# An antibody against an arginine-rich face of SRP19

Arginine poses a chemical puzzle for a binder: its tip is charged, but its stem is hydrocarbon. This site on the signal recognition particle 19 kDa protein (SRP19), from an unclassified Candidatus Geothermarchaeota, mixes arginines with glutamates and leucines along helices and a loop. Where should an antibody Fv offer charge, and where a nonpolar surface?

All structures and outcomes here are computed, not measured, with each effect judged from a modelled interface.

Target: MRLKNAHIIWTVYLDSRISRRMGRRLPASECVPGPTLDELRRACERLGLEIVEAKEARYPRVWWLGGGYVAVRKGGEGKRSLLRLVAREVRRLRGGA

Starting Fv: VH: QVQLVQSGAEVKKPGSSVKVSCKASGGTLDELRISWVRQAPGQGLEWMGWIIVSDNFKNYAQKFQGRVIITADESSNTAYMELNSLKSEDTAVYYCAKIRIDEDDDPSGSAVWVLDIWGQGTMVTVSS VL: DIVLTQTPLSLPVSLGDQASISCRSSQSLVDSHGEIFLHWYLQKPGQSPKLLIYKASNRESGVPDRFSGSGSGTDFTLKISRVEAEDLGVYFCSQTLQTRSITFGAGTKLELK

The two are predicted to dock like this:
Amino acid sequence: MRLKNAHIIWTVYLDSRISRRMGRRLPASECVPGPTLDELRRACERLGLEIVEAKEARYPRVWWLGGGYVAVRKGGEGKRSLLRLVAREVRRLRGGA
Amino acid sequence: QVQLVQSGAEVKKPGSSVKVSCKASGGTLDELRISWVRQAPGQGLEWMGWIIVSDNFKNYAQKFQGRVIITADESSNTAYMELNSLKSEDTAVYYCAKIRIDEDDDPSGSAVWVLDIWGQGTMVTVSS
Amino acid sequence: DIVLTQTPLSLPVSLGDQASISCRSSQSLVDSHGEIFLHWYLQKPGQSPKLLIYKASNRESGVPDRFSGSGSGTDFTLKISRVEAEDLGVYFCSQTLQTRSITFGAGTKLELK
Repeated sequence: MRLKNAHIIWTVYLDSRISRRMGRRLPASECVPGPTLDELRRACERLGLEIVEAKEARYPRVWWLGGGYVAVRKGGEGKRSLLRLVAREVRRLRGGA
Repeated sequence: QVQLVQSGAEVKKPGSSVKVSCKASGGTLDELRISWVRQAPGQGLEWMGWIIVSDNFKNYAQKFQGRVIITADESSNTAYMELNSLKSEDTAVYYCAKIRIDEDDDPSGSAVWVLDIWGQGTMVTVSS
Repeated sequence: DIVLTQTPLSLPVSLGDQASISCRSSQSLVDSHGEIFLHWYLQKPGQSPKLLIYKASNRESGVPDRFSGSGSGTDFTLKISRVEAEDLGVYFCSQTLQTRSITFGAGTKLELK
């Protein structure tokens, strides 16, 4: 029930420090090094996404890195287009245009 | 100071559509976010939807899903709200409002949305 | 949807009176980080709404200090220490905890006796 009908977005998806094979889901140029759970959550909040859960957790392929995920309720958008919007907001938090 | 200027009043027949514009000017207009809210005569306020202009990212209130289309032109800092299949109960003043995000630089806290600046309103009258 | 219930719906006053307006939410408007998502607006006759108080207690720039907001959780209050003629109109509370389902109270009309 908690994660039903939600997109799960991991900090690892947006982390320029790691390869796509290890979990990154966007080109490194669209990502930031070591995005934190707090940054990911704030990006989702700035986009007006309904956050079902934000949790510190370790991504299996890179279990030694800290981080976590945010579960956001689906609103009809595709996950990849949402990831690009979230990444853009994370870059803005880091002073990126 | 940011200002929102809306298009003029409209009289419409049932079954038709209306498109209201909202132009932002002045102040700092980075990351413009526009919400639409309506008020039937003598009634309260009803949220319709919003758009984040630079992202073309929008959300609609469930009541208006399928009838409302919110768009924007980033180059002119103008948002639009189109309401289709008009009925007499859609007679209202339609407002646009800018969303300010109240937040600390430190991302450990929450970002709070606030409708801080409102347009002058656009009266839409639906009558046969 | 979060329902906001305002009381009273009509508040007749004399100029100089203290006024108090209540807004009750069907669920808490405080998130896990302690932020409060309740805001107050004044709509003067013939005008658009104007932001008075954001996050329950913060006065918007230019709002006189005779306006004060308080409350947390589900119960919120707007107070006017001495009502002036320019304060007459309809007061609305609003929540933005659910940005995909923003809601308003029904309004409280502050009017002269």

Numbering is sequential along each chain rather than by an antibody scheme. Binder residues are marked heavy or light, and each round starts from the best design so far, called the parent.

## The heavy CDR3 loop

Round 1. Heavy Glu103→Tyr with heavy Trp113→His would impair recognition of the target. True?

Prediction: True, recognition would be impaired, so the parent stays. Heavy Tyr103 trades salt bridges to target Arg42 and Arg46 for a hydrogen bond to Arg46 and packing against Arg42 and Leu93. Heavy His113 keeps the hydrogen bond to the backbone of target Glu45 but loses tryptophan's contact with Leu47 and Gly48. Either substitution could be responsible.

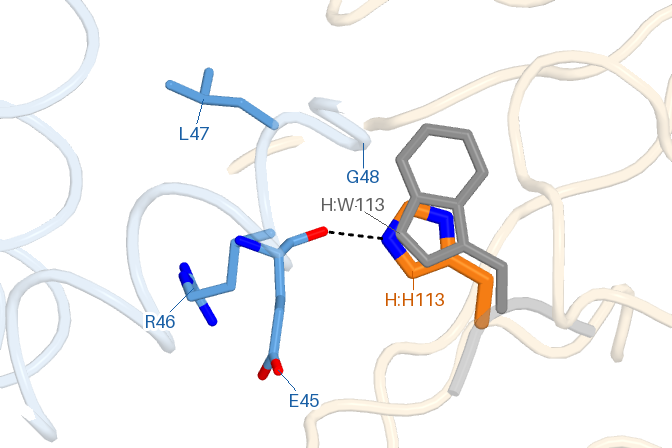
Heavy Trp113→His, with the old side chain in gray, the new one in orange, and target Glu45, Arg46, Leu47 and Gly48 in blue. Here and below, any dashes link polar atoms that lie close in one sampled model; the text follows the consensus of the predictions, so the two can differ.

Round 2. What is the binding verdict on heavy Glu103→Met with heavy Ser108→Arg?

Prediction: Favorable, with stronger binding expected, and both enter the parent. Heavy Met103 gives up the salt bridges and lies against target Arg42, Arg46 and Leu93, where a flexible nonpolar chain plausibly suits the arginine stems. Heavy Arg108 keeps serine's backbone hydrogen bond to target Arg41. Neither substitution is tested alone, so the credit belongs to the pair.

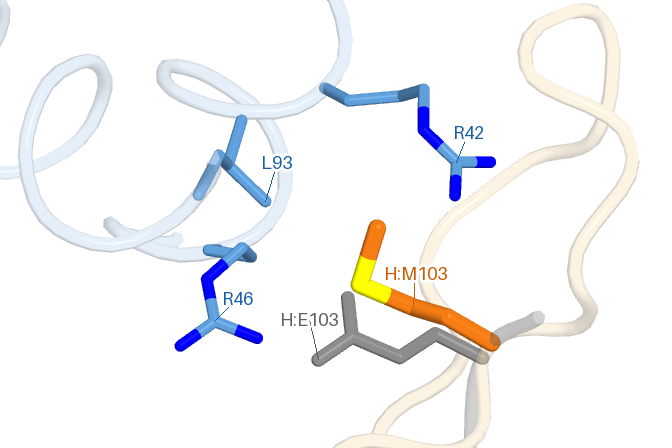
Heavy Glu103→Met beside target Arg42, Arg46 and Leu93.

## Heavy CDR2 and the surface around target Leu85

Round 3. Should heavy Phe57→Val go into affinity maturation?

Prediction: No, it seems to undermine binding and is left out. The phenylalanine ring spans target Leu47, Leu49 and Leu85, whereas valine reaches only Leu85. Being hydrophobic is apparently not enough here without the size to cover the leucine patch.

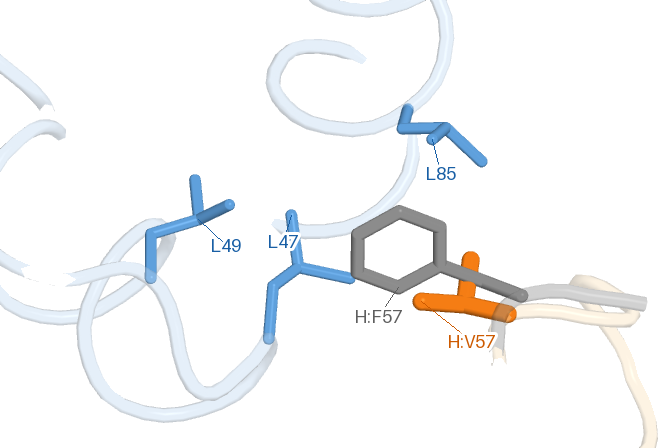
Heavy Phe57→Val with target Leu47, Leu49 and Leu85.

Round 4. Does heavy Asp55→Asn improve or worsen binding?

Prediction: Neither; it looks neutral, and the parent stands. Asparagine still touches target Leu85 but loses the salt bridges to Arg88 and Arg92, while heavy Ser54 loses its hydrogen bonds to those arginines. Removing a negative charge from beside target Glu89 may offset these losses.

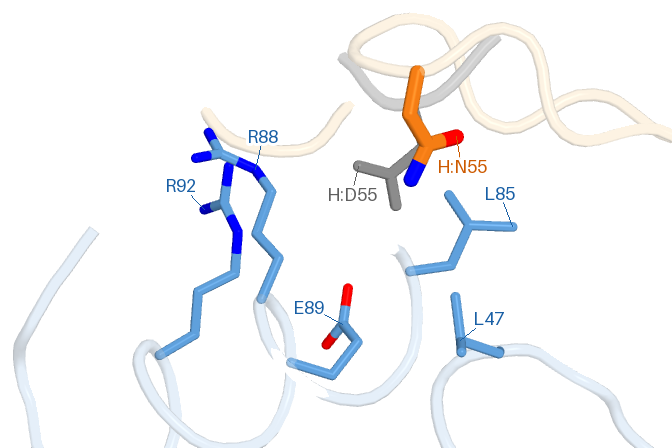
Heavy Asp55→Asn among target Leu47, Leu85, Arg88, Glu89 and Arg92.

Round 5. Does heavy Asp55→Glu leave the antibody binding better or worse than the parent?

Prediction: Better, and it is carried forward. Glutamate keeps the contact with target Leu85 and the salt bridges to Arg88 and Arg92, adds packing against Arg88, and no longer holds its charge near Glu89. The extra methylene seems to preserve attraction while easing repulsion, even though the hydrogen bonds from heavy Ser54 again disappear.

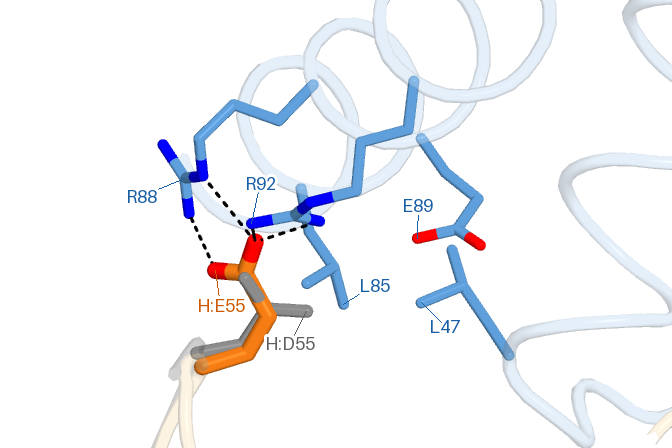
Heavy Asp55→Glu among target Leu47, Leu85, Arg88, Glu89 and Arg92.

## The heavy loops along the target helices

Round 6. We need a binder at least as good as the parent. Does heavy Glu31→Pro clear that bar?

Prediction: Yes, it matches the parent, without replacing it. Proline still rests against target Arg92 but gives up salt bridges to Arg46 and Arg92. Compensation may come from heavy Asp30, which now pairs with target Arg46, and from removing an acid near target Glu89.

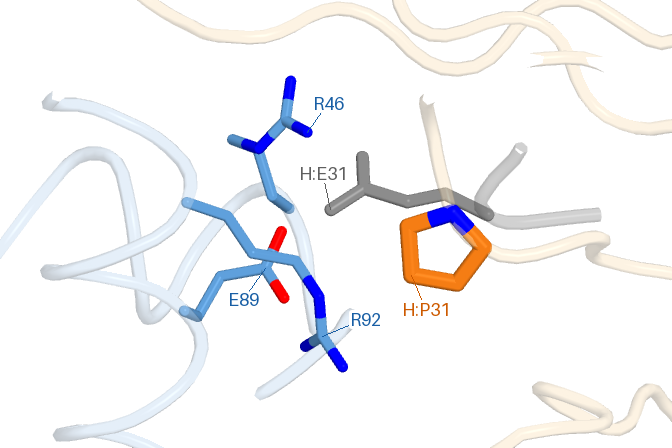
Heavy Glu31→Pro with target Arg46, Glu89 and Arg92.

Round 7. Heavy Gly109→Ser would impair recognition of the target. True?

Prediction: Not true; recognition holds steady, and the parent is kept. Serine preserves glycine's backbone hydrogen bonds to target Arg41 and Arg42 and adds a side-chain bond to Arg42. That bond may do little more than replace one to water.

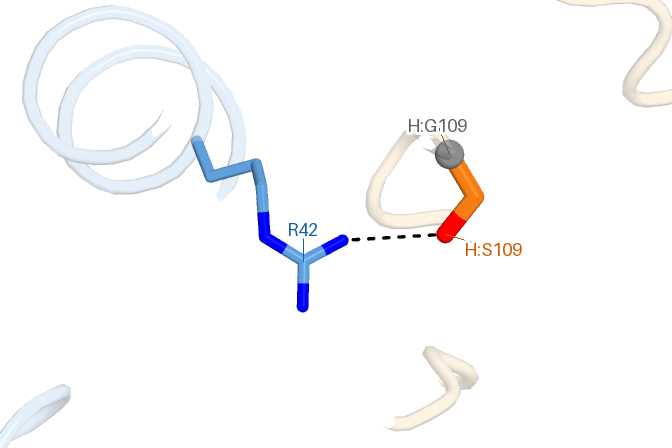
Heavy Gly109→Ser next to target Arg42.

Round 8. What is the binding verdict on heavy Arg33→Leu?

Prediction: Unfavorable, with much weaker binding expected, so arginine stays. Heavy Arg33 forms a salt bridge with target Glu89 and a hydrogen bond to the backbone of target Arg46, despite that residue's like charge. Leucine's side chain can do neither, which may explain the drop, but the variant cannot be placed reliably enough to read its contacts.

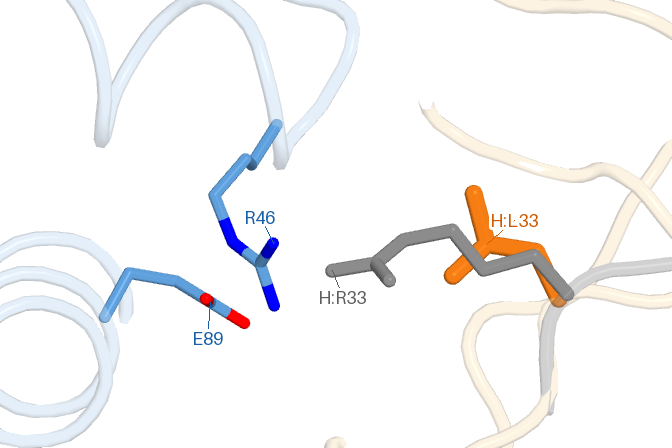
Heavy Arg33→Leu with target Arg46 and Glu89.

Round 9. Should heavy Glu55→Tyr go into affinity maturation?

Prediction: Optional; binding seems unaffected, and the parent keeps glutamate. Tyrosine loses the salt bridges to target Arg88 and Arg92, but spreads across both residues, Leu47, Leu85 and Glu89, and hydrogen-bonds to Glu89. Taken with aspartate and asparagine, this suggests that reach and packing matter more here than charge alone.

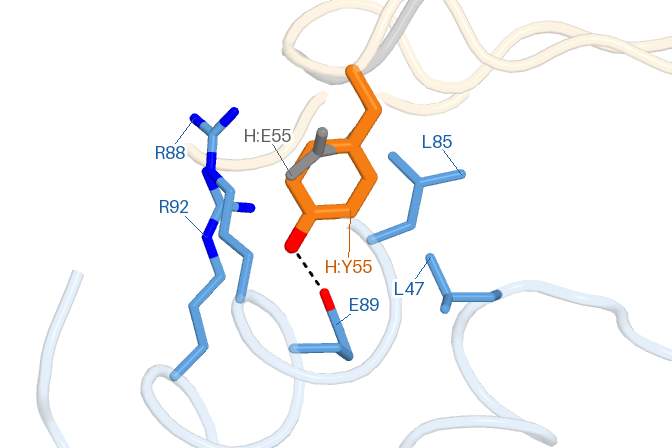
Heavy Glu55→Tyr among target Leu47, Leu85, Arg88, Glu89 and Arg92.

Round 10. Does heavy Leu29→Ser improve or worsen binding?

Prediction: Neither; it looks neutral and is not adopted. Neither leucine nor serine makes lasting contact with the target. Nearby heavy Glu31 loses its salt bridge to target Arg46, another hint that this pairing is dispensable.

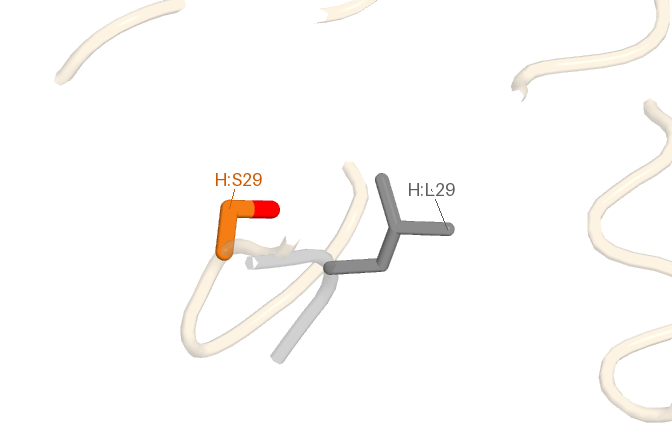
Heavy Leu29→Ser, with no target residue close enough to be drawn.

## Heavy and light loops across the site

Round 11. Do heavy Asp105→Pro and light His33→Tyr together leave binding better or worse than the parent's?

Prediction: Neither; binding looks about equal, and the parent remains. Heavy position 105 has no consistent target contact with either residue. Light Tyr33 lies against target Arg41, as histidine does, and adds a hydrogen bond to it, without evident benefit to the pair.

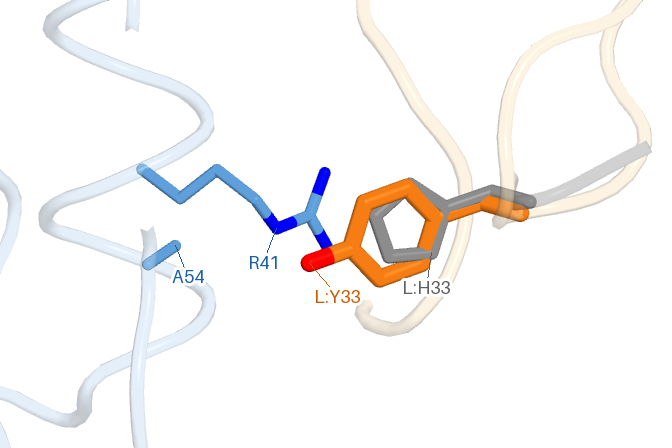
Light His33→Tyr with target Arg41 and Ala54.

Round 12. The bar is binding at least as good as the parent's. Does heavy Ser54→Glu clear it?

Prediction: No, it falls short and is dropped. Serine only grazes target Arg92, whereas glutamate forms salt bridges with Arg88 and Arg92, which alone would suggest a gain. However, heavy Glu55 already engages those arginines in the parent, and in the variant its charge sits near target Glu89. The adjacent acids may be competing for the same partners.

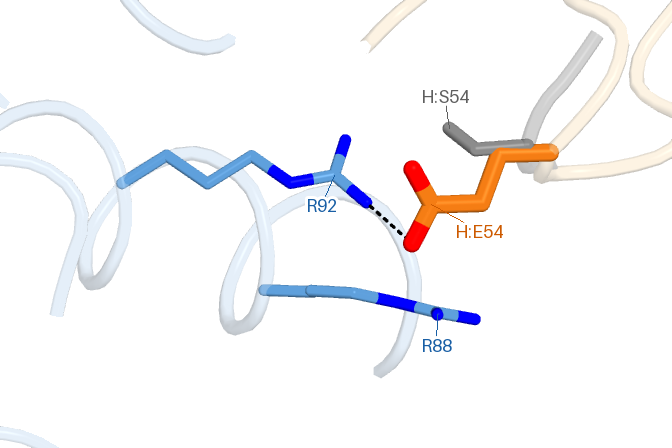
Heavy Ser54→Glu with target Arg88 and Arg92.

Round 13. Heavy Arg33→Asn would impair recognition of the target. True?

Prediction: True, and severely, so the parent is retained. The modelled complex is too uncertain to assign new contacts. Asparagine is polar but short and uncharged, so it probably cannot reproduce arginine's link between target Glu89 and the Arg46 backbone.

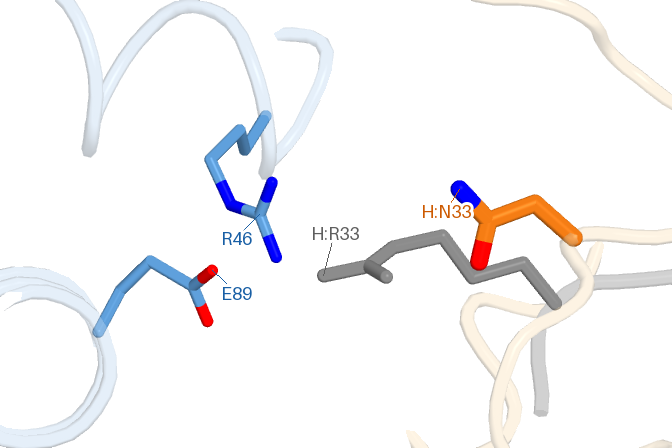
Heavy Arg33→Asn with target Arg46 and Glu89.

Round 14. What is the binding verdict on heavy Arg33→Tyr with heavy Ser54→Asn?

Prediction: Unfavorable, with far weaker binding expected; neither is kept. Heavy Tyr33 preserves the hydrogen bond to the backbone of target Arg46 but loses the salt bridge to Glu89. Heavy Asn54 brushes target Arg88 instead of Arg92. Heavy Met103 also loses contact with target Leu93, and heavy Trp113 with target Arg46. The missing salt bridge fits every replacement of heavy Arg33, though heavy Asn54 may contribute.

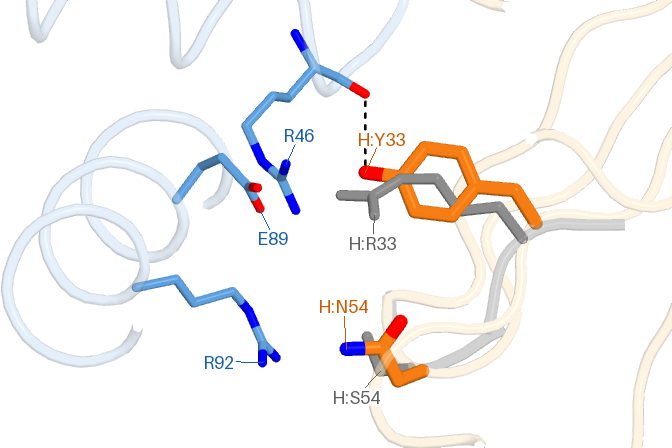
Heavy Arg33→Tyr and heavy Ser54→Asn with target Arg46, Glu89 and Arg92.

## Around the target's Gly48 loop

Round 15. Should heavy Ile101→Leu with light Arg100→His go into affinity maturation?

Prediction: No, the pair seems to undermine binding and is set aside. Heavy Leu101 meets target Arg46, as isoleucine does. Light His100 settles against target Glu50, replacing arginine's glancing contacts with Gly48, Glu50, Arg73 and Gly75. Heavy Met103 and heavy Trp113 lose their packing against target Leu93 and Arg46, respectively. This suggests a disturbed heavy CDR3, though the cause cannot be assigned to either substitution.

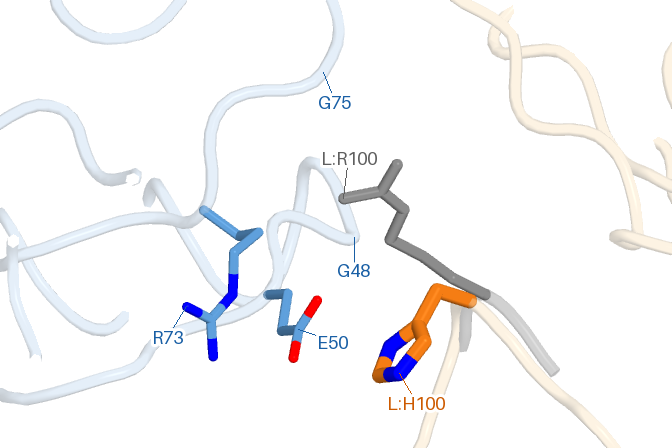
Light Arg100→His with target Gly48, Glu50, Arg73 and Gly75.

Round 16. Does heavy Trp50→Leu improve or worsen binding?

Prediction: It worsens binding greatly, so tryptophan stays. The indole rests on target Gly48, whose lack of a side chain lets a flat ring approach the backbone. Leucine makes no lasting target contact, and heavy Glu31 and heavy Trp113 both lose interactions with target Arg46. So large an effect suggests that heavy Trp50 also supports the surrounding loops.

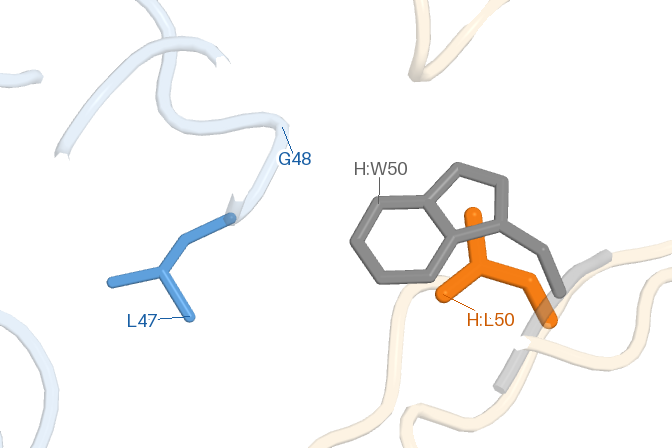
Heavy Trp50→Leu beside target Leu47 and Gly48.

Round 17. Does heavy Phe57→Tyr leave the antibody binding better or worse than the parent?

Prediction: Neither; binding looks about equal, and phenylalanine is kept. Both rings cover target Leu49 and Leu85, and the added hydroxyl gains no hydrogen bond to the target. Set beside valine's result, this points to a broad side chain as the useful feature.

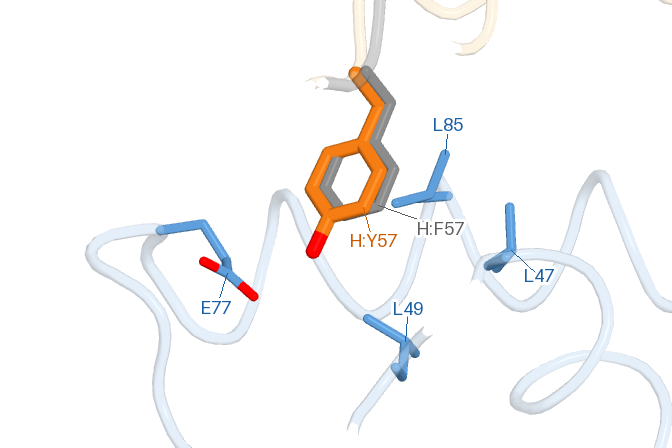
Heavy Phe57→Tyr with target Leu47, Leu49, Glu77 and Leu85.

## The whole interface

The best design carries heavy Glu103→Met and heavy Ser108→Arg from round 2, plus heavy Asp55→Glu from round 5. It is predicted to bind far better than the starting Fv, and its interface is modelled with confidence.

Final Fv: VH: QVQLVQSGAEVKKPGSSVKVSCKASGGTLDELRISWVRQAPGQGLEWMGWIIVSENFKNYAQKFQGRVIITADESSNTAYMELNSLKSEDTAVYYCAKIRIDMDDDPRGSAVWVLDIWGQGTMVTVSS VL: DIVLTQTPLSLPVSLGDQASISCRSSQSLVDSHGEIFLHWYLQKPGQSPKLLIYKASNRESGVPDRFSGSGSGTDFTLKISRVEAEDLGVYFCSQTLQTRSITFGAGTKLELK

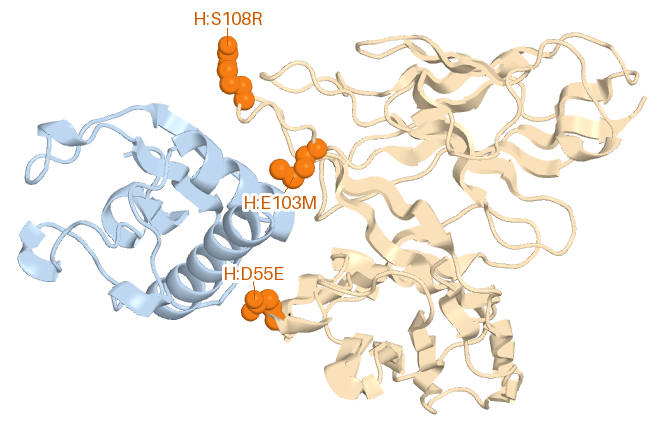
The whole final complex, with the target in pale blue, the binder in pale orange, and side chains that differ from the start as orange spheres.

The predictions favor, above all, keeping heavy Arg33 and heavy Trp50. The arginine links target Glu89 to the Arg46 backbone, and the tryptophan covers target Gly48. Around them, heavy position 57 prefers an aromatic ring over the target's leucines, and heavy position 55 does best with a side chain long enough to lie along target Arg88, either glutamate or tyrosine.

In heavy CDR3, the favored design pairs Met103 with Arg108, placing the methionine against target Arg42, Arg46 and Leu93 while the loop's backbone hydrogen-bonds to target Arg41, Arg42 and Glu45. Heavy Ile101, heavy Trp113 and light Arg100 are prudent to keep, although each is tested only in a pair. Heavy positions 29, 31 and 109 tolerate the substitutions tried.

The predictions argue against shrinking the aromatic contacts, removing the positive partner of target Glu89, or adding an acid at heavy position 54 beside heavy Glu55. On this arginine-rich surface, they favor close packing with a few well-placed charges over simply adding salt bridges and hydrogen bonds.